Mutational analysis of a minibinder against a Planctopirus protein

The target is a gamma-butyrobetaine hydroxylase-like N-terminal domain-containing protein from Planctopirus. The site considered here consists mainly of β-strands and adjoining loops, with a mixture of charged and nonpolar side chains and a tryptophan from a helix.

Target sequence: MPTDAPEIIRAHRETGLFELKWPGESELFVRFFDVRCGCSCAVCVDEFTGELLLDPAKIPAEIAPAGLDLVGQYAIRIRWNDGHNTGLYTWERLQQLAHADR

Starting minibinder, 91 residues: HLSINVIILPDEPGVDVDIRLERDGDRYYLIIRFRDENGNWRESRIPLDLDDIDEDDYDALDEYLRERFREFRDRNGLDGVVDVRFLFRNN

All structures and binding outcomes described here are computed predictions, with no affinity measurements behind them. Each variant is made from, and compared with, the current lead, which is initially the starting design. Mutations always refer to the binder.

Variant 1. I8F/Y58L/R85S alters the binder's first strand, first helix and fifth strand. The starting design cannot be placed reliably on the target, so the original residues have no assignable contacts. The variant ranks lower and is set aside. Its placement is also uncertain, leaving no structural explanation.

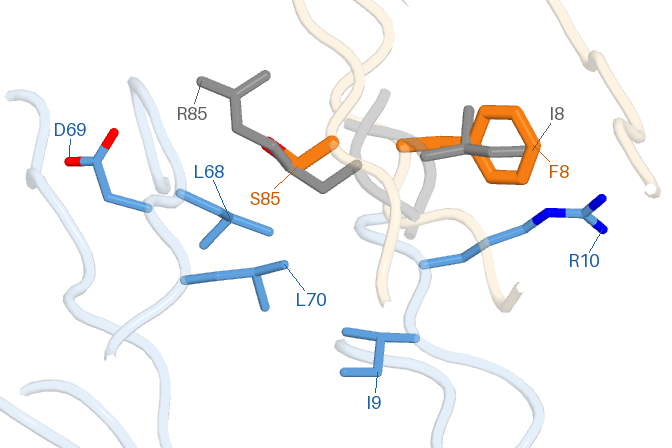
Close-up of I8F/R85S, with old side chains in gray, new ones in orange, and target Ile9, Arg10, Leu68, Asp69 and Leu70 in blue. In every panel, a dashed line is a polar contact in that particular model; the text follows the consensus of the predictions, so the two can differ.

Variant 2. I8Y/D83W puts aromatic side chains in the first and fifth strands, again at positions without defined contacts. The pair is predicted to be neutral and is not kept. No dependable binding mode emerges.

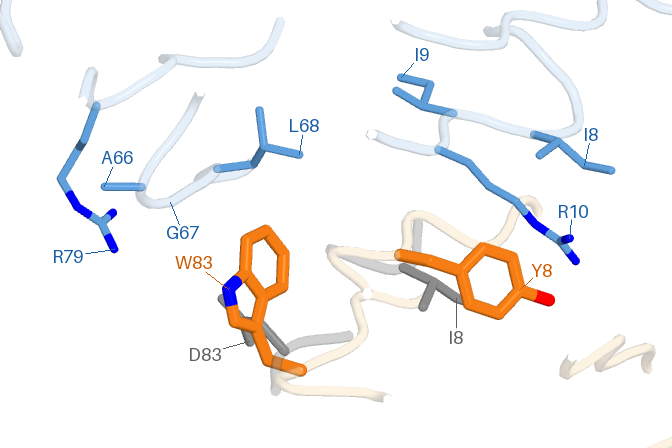
I8Y/D83W with target Ile8, Ile9, Arg10, Leu68 and Arg79.

Variant 3. P10L/V82L introduces leucines in the same two strands, replacing residues with no established partners. Predicted affinity is far higher, and this becomes the current lead. In the now well-defined complex, binder Leu10 forms backbone-to-backbone hydrogen bonds with target Ala11 and Arg13, and binder Leu82 rests against that arginine. Proline lacks a backbone NH, so its removal plausibly permits strand pairing, although the two mutations are not tested separately.

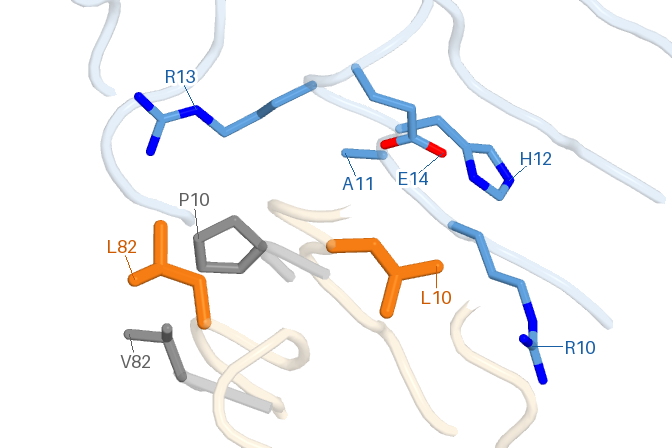
P10L/V82L beside the target segment from Arg10 to Glu14.

Variant 4. L9A/L87V shortens two binder leucines: Leu9 in the first strand, which lies against target Ala11 and Arg13, and Leu87 in the fifth, which meets target Gln73 and Trp91. Predicted affinity decreases sharply. The binder no longer has a reliable placement, perhaps because the smaller side chains leave these surfaces poorly covered.

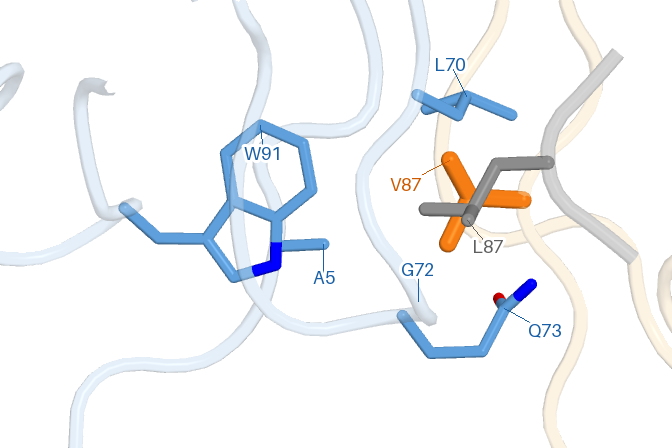
L87V with target Ala5, Leu70, Gln73 and Trp91.

Variant 5. D11Y/L87K replaces a loop aspartate that forms a salt bridge with target Arg13, together with the leucine at target Gln73 and Trp91. The predicted effect is strongly negative. Binder Tyr11 only grazes the target, while binder Lys87 contacts target Ala5 and hydrogen-bonds to Gln73 but leaves Trp91. The binder shifts, and its Asn5 and Ile8 lose hydrogen bonds to the target backbone. Losing the salt bridge and placing a charge at a largely nonpolar patch may both contribute.

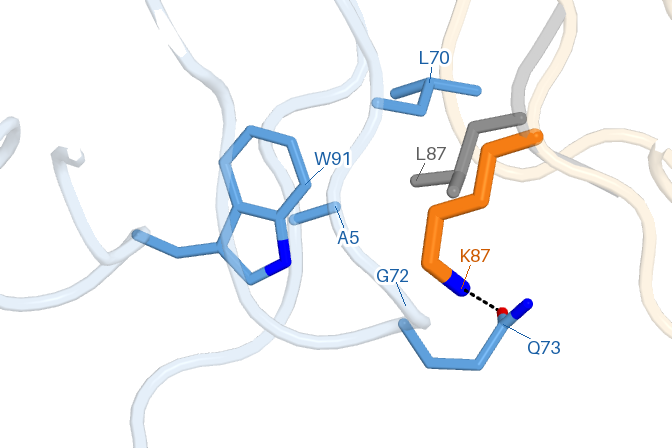
L87K among target Ala5, Leu70, Gln73 and Trp91.

Variant 6. L9M/R85P/L87Q changes the two leucines of variant 4 and binder Arg85 in the fifth strand. This arginine hydrogen-bonds to the backbone of target Leu68, pairs with Asp69 and lies along Leu70. The variant ranks far lower. No credible complex remains; proline may disturb the strand as well as remove those interactions, but its share is unresolved.

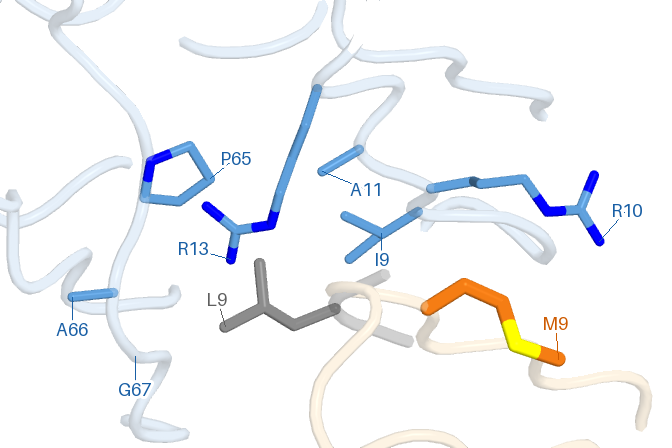
L9M with target Ala11, Arg13 and Pro65.

Variant 7. L9T/L82V/F88H replaces both binder leucines whose side chains meet target Arg13, and a fifth-strand phenylalanine whose backbone bonds to target Gln73. The combination is predicted to be highly deleterious. Binder His88 keeps that bond, but Thr9 makes only marginal contact, Val82 makes none consistently, and Leu10 loses its backbone bond to target Arg13. Reduced packing around that arginine is a likely cause.

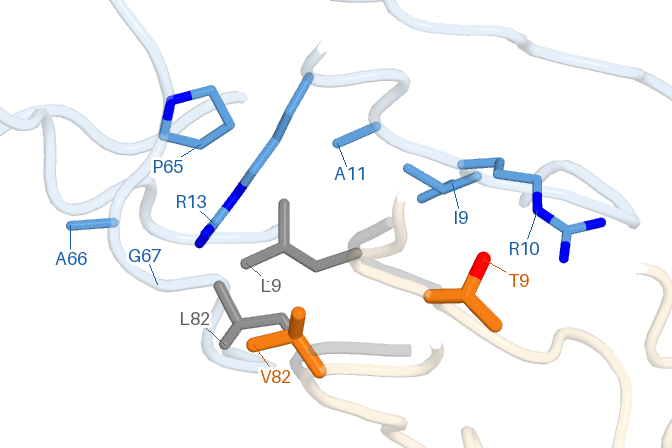
L9T/L82V near target Ala11, Arg13 and Pro65.

Variant 8. L87H/F88Q/R89S changes three consecutive fifth-strand residues at target Gln73; the leucine also touches target Trp91, and the arginine's contact is slight. Predicted affinity is essentially unchanged, and the current lead stays. Binder His87 lies against target Gln73, while the other two have no persistent contact. The binder adopts a different orientation, so this says little about tolerance in the lead's arrangement.

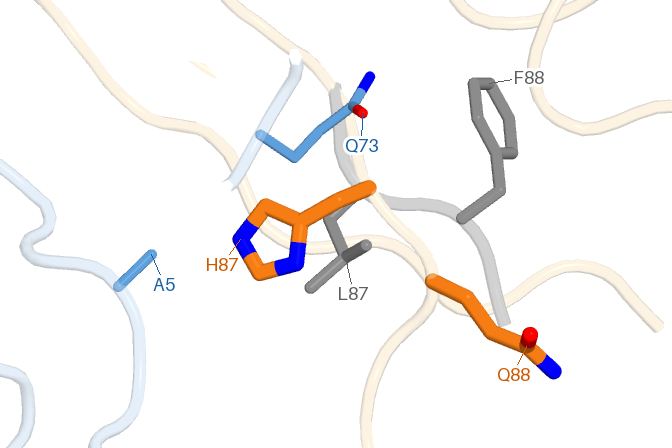
L87H/F88Q with target Ala5 and Gln73, the old binder superimposed on the new pose.

Variant 9. Y58L/R85F removes a first-helix tyrosine resting on target Gln73 and the arginine that engages target Leu68, Asp69 and Leu70. Predicted affinity is much lower. The binding mode becomes uncertain. Phenylalanine cannot supply arginine's salt bridge or side-chain hydrogen bond, though loss of the tyrosine may also matter.

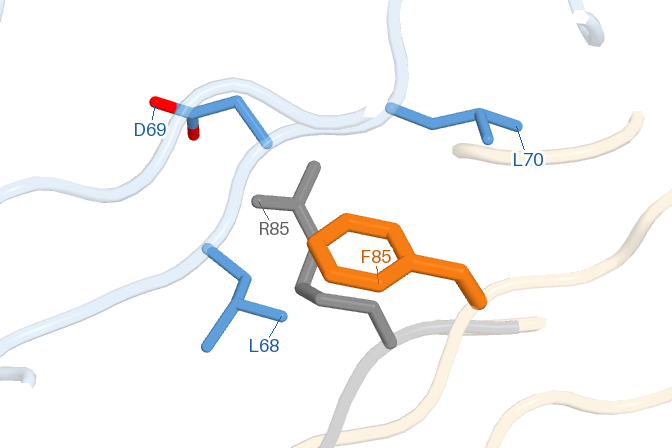
R85F with target Leu68, Asp69 and Leu70.

Variant 10. D18E/D62E lengthens two acidic side chains, in the second strand and first helix, that only brush target Arg10 and Leu70, respectively. The variant ranks far lower. Both contacts remain marginal, while binder Leu9 and Leu87 gain packing against target Pro65 and Leu70. The contacts do not explain the loss.

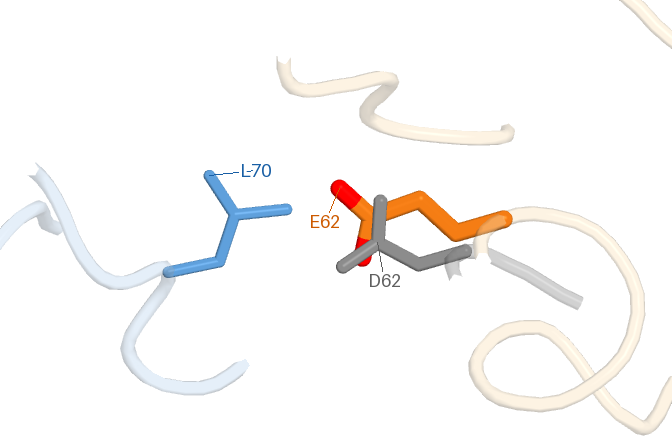
D62E beside target Leu70.

Variant 11. N5S/V17T/R89H alters a first-strand asparagine bonded to the backbone of target Pro6, a second-strand valine whose backbone bonds to target Arg10, and the arginine skimming target Gln73. Predicted affinity decreases greatly. Both hydrogen bonds persist, binder Ser5 meets target Glu7, and binder His89 remains peripheral. Binder Leu9 and Leu82 lose packing against target Ala11 and Arg13, respectively, which suggests an indirect cost.

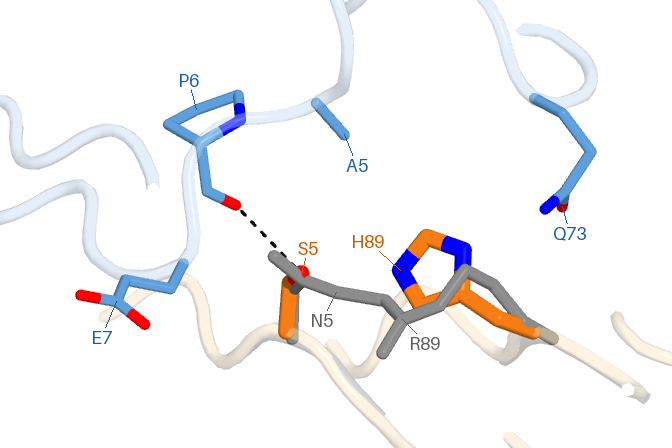
N5S/R89H with target Ala5, Pro6, Glu7 and Gln73.

Variant 12. L9R/Y58I/D62Y replaces the leucine at target Ala11 and Arg13, the tyrosine at target Gln73, and the aspartate near target Leu70. The predicted effect is large and negative. The complex is no longer well defined. A new arginine could repel target Arg13, but the helix mutations may contribute too.

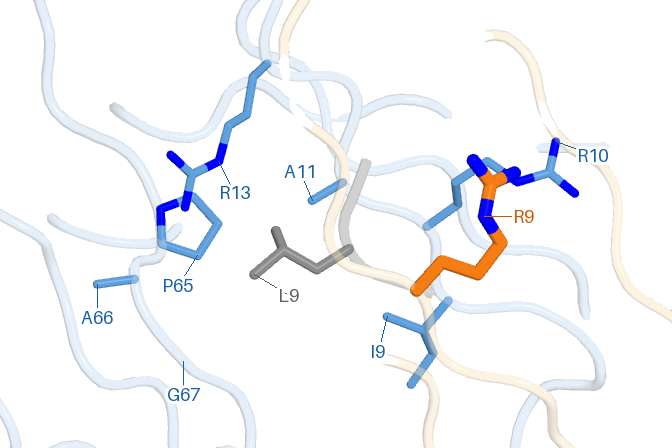
L9R near target Ala11, Arg13 and Pro65.

Variant 13. V17I/D83E enlarges the valine whose backbone bonds to target Arg10 and a fifth-strand aspartate with no lasting contact. The pair is predicted to be beneficial and is carried forward. Binder Ile17 retains the backbone bond, while Glu83 hydrogen-bonds to the backbone of target Leu68 and forms a salt bridge with target Arg79. The extra methylene probably brings the carboxylate within reach, where it may also offset the new proximity of binder Arg85 to target Arg79.

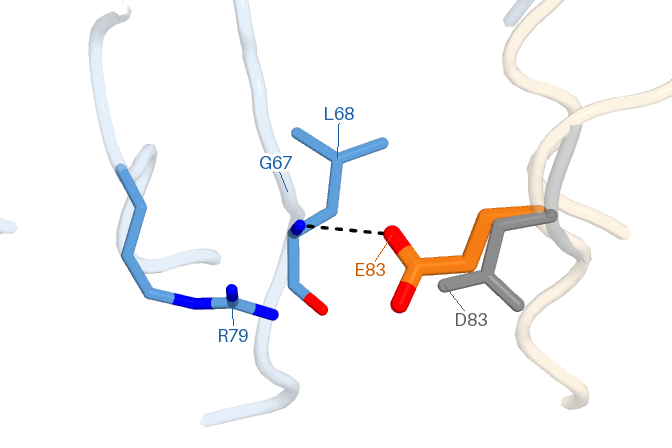
D83E with target Gly67, Leu68 and Arg79.

Variant 14. L10F/P13V/E83S changes the leucine paired with target Ala11 and Arg13, a loop proline against target Glu14, and the glutamate at target Leu68 and Arg79. Predicted affinity is far lower. Binder Phe10 lies along target Pro65 to Leu68, while binder Val13 and Ser83 make little or no contact. The binder shifts, with its Ile7 replacing its Ile8 as the backbone partner of target Ile9. The bulky ring may favor a poorer strand alignment, compounding the lost salt bridge.

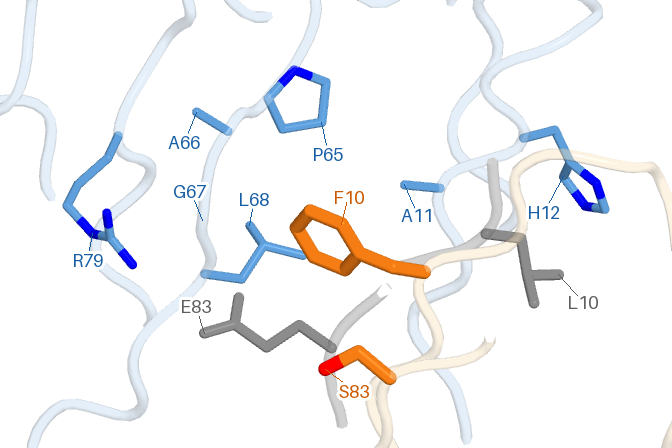
L10F/E83S with target Ala11, Pro65, Leu68 and Arg79.

Variant 15. I8L/P13G/V15E alters a first-strand isoleucine that pairs with target Ile9 and Ala11 and touches Arg10, the proline at target Glu14, and a loop valine without steady contact. Predicted affinity increases, making this the current lead. Binder Leu8 preserves the isoleucine's contacts, and target Arg10 gains a bond to the backbone of binder Glu15 and packing from binder Leu10. Binder Glu12 and Glu15 approach the like-charged target Glu14, binder Asp11 loses its salt bridge, and binder Leu9 leaves target Ala11. A more flexible loop may fit around target Arg10 well enough to outweigh these changes.

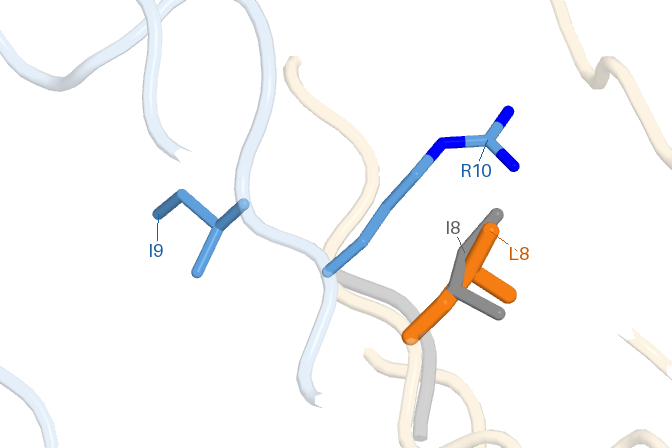
I8L beside target Ile9 and Arg10.

Variant 16. V6F/I7V/Y58M changes a first-strand valine that scarcely meets target Ile9, the adjacent isoleucine against target Ile9 and Leu70, and the tyrosine at target Gln73. The variant ranks much lower. Binder Phe6 contacts target Ala5, Pro6, Glu7, Leu70 and Trp91, binder Val7 pairs with target Glu7, and binder Met58 makes little contact. Target Ile9 now pairs with binder Leu9 instead of Leu8, suggesting that the new packing comes at the expense of strand alignment.

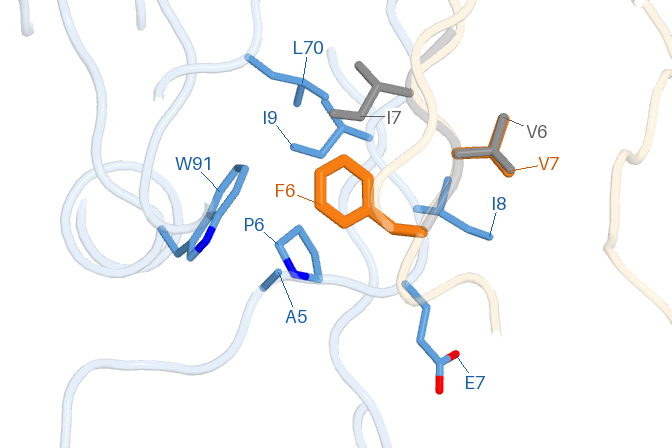
V6F/I7V with target Pro6, Glu7, Ile9, Leu70 and Trp91.

Variant 17. D11H/F88E replaces the loop aspartate, now only grazing target Arg13, and the phenylalanine whose backbone bonds to target Gln73. The pair is predicted to be strongly deleterious. Binder His11 remains marginal and Glu88 loses the bond. Binder Leu9 and Leu10 also lose their interactions with target Arg13, so loosening at both ends of the interface may be responsible.

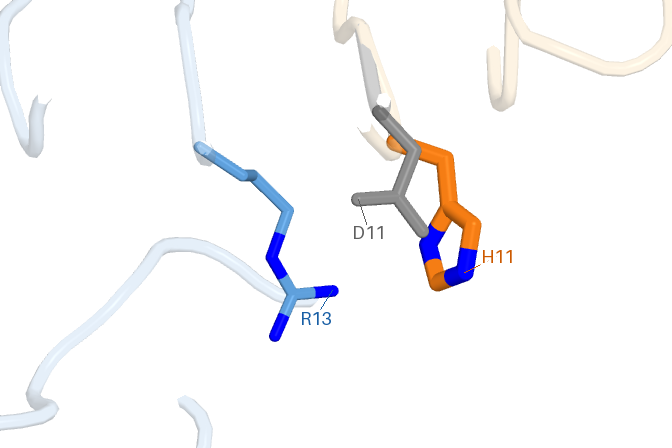
D11H beside target Arg13.

Variant 18. E12K/E15R/F88V reverses the charges of two loop glutamates near target Glu14 and replaces the phenylalanine bonded to target Gln73. The predicted effect is neutral, and the current lead is retained. Binder Val88 keeps the backbone bond, while Lys12 and Arg15 hardly touch the target. Relief of repulsion may be offset by loss of the loop's backbone bond to target Arg10.

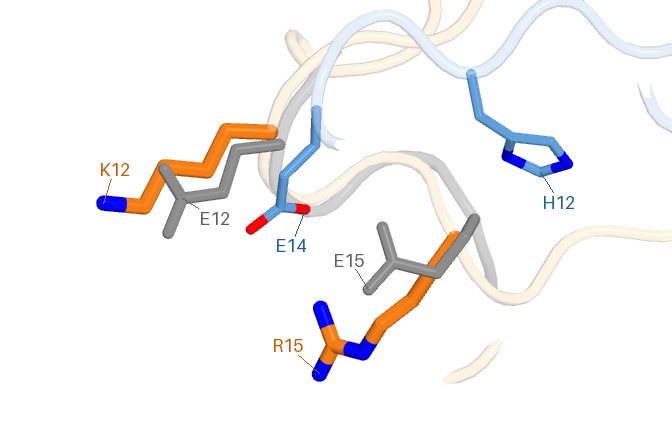
E12K/E15R with target His12 and Glu14.

Variant 19. I17V/F88V shrinks two residues whose backbones bond to target Arg10 and Gln73, respectively. The variant ranks about level with the current lead and is not adopted. Both bonds survive, and binder Gly14 adds a backbone bond to target Arg10. This tolerance suggests, without proving, that D83E supplies most of the predicted gain in variant 13.

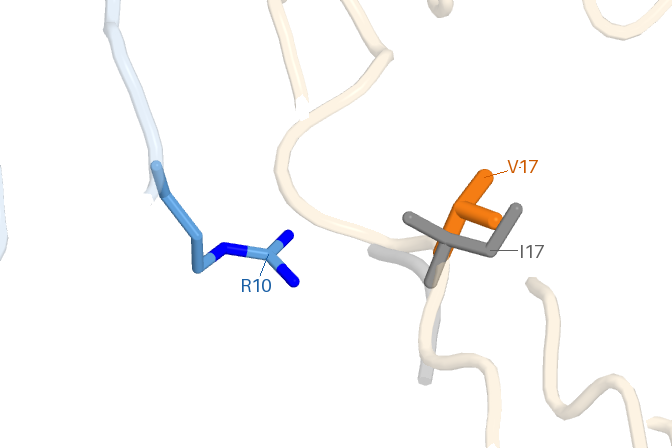
I17V beside target Arg10.

The best design is variant 15, which carries I8L/P10L/P13G/V15E/V17I/V82L/D83E. It ranks far higher than the starting design and has a confidently predicted interface.

Final sequence: HLSINVILLLDEGGEDIDIRLERDGDRYYLIIRFRDENGNWRESRIPLDLDDIDEDDYDALDEYLRERFREFRDRNGLDGVLEVRFLFRNN

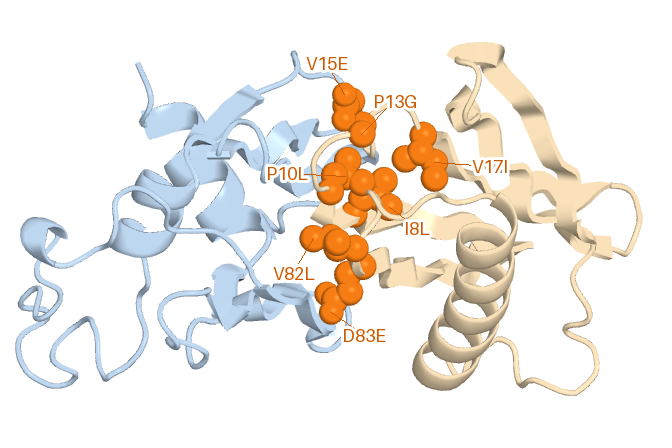
The final complex, with the target in pale blue, the binder in pale orange, and side chains that differ from the start as orange spheres.

The predictions favor a binder strand that pairs with target Ile9, Ala11 and Arg13 through the backbones of binder positions 8 and 10. Medium-sized aliphatic side chains suit this region: binder Ile7 against target Ile9 and Leu70, binder Leu8 and Leu10 against target Arg10, and binder Leu9 and Leu82 against target Arg13. Binder Asn5 adds a hydrogen bond to target Pro6, and the backbones at binder positions 15 and 17 hold target Arg10.

On the binder's fifth strand, the favored side chains are a long acid at 83 for target Arg79, an arginine at 85 for target Asp69, and a leucine at 87 for target Leu70, Gln73 and Trp91. Binder Tyr58 also covers target Gln73. Binder positions 17 and 88 act through their backbones and accept valine.

The predictions disfavor proline within the contacting strands, smaller or charged replacements for the packing leucines, and aromatic residues at binder positions 6 and 10, which accompany altered strand pairing. These preferences are inferred from combined mutations, and even conservative changes at the edge of the interface can greatly lower predicted affinity.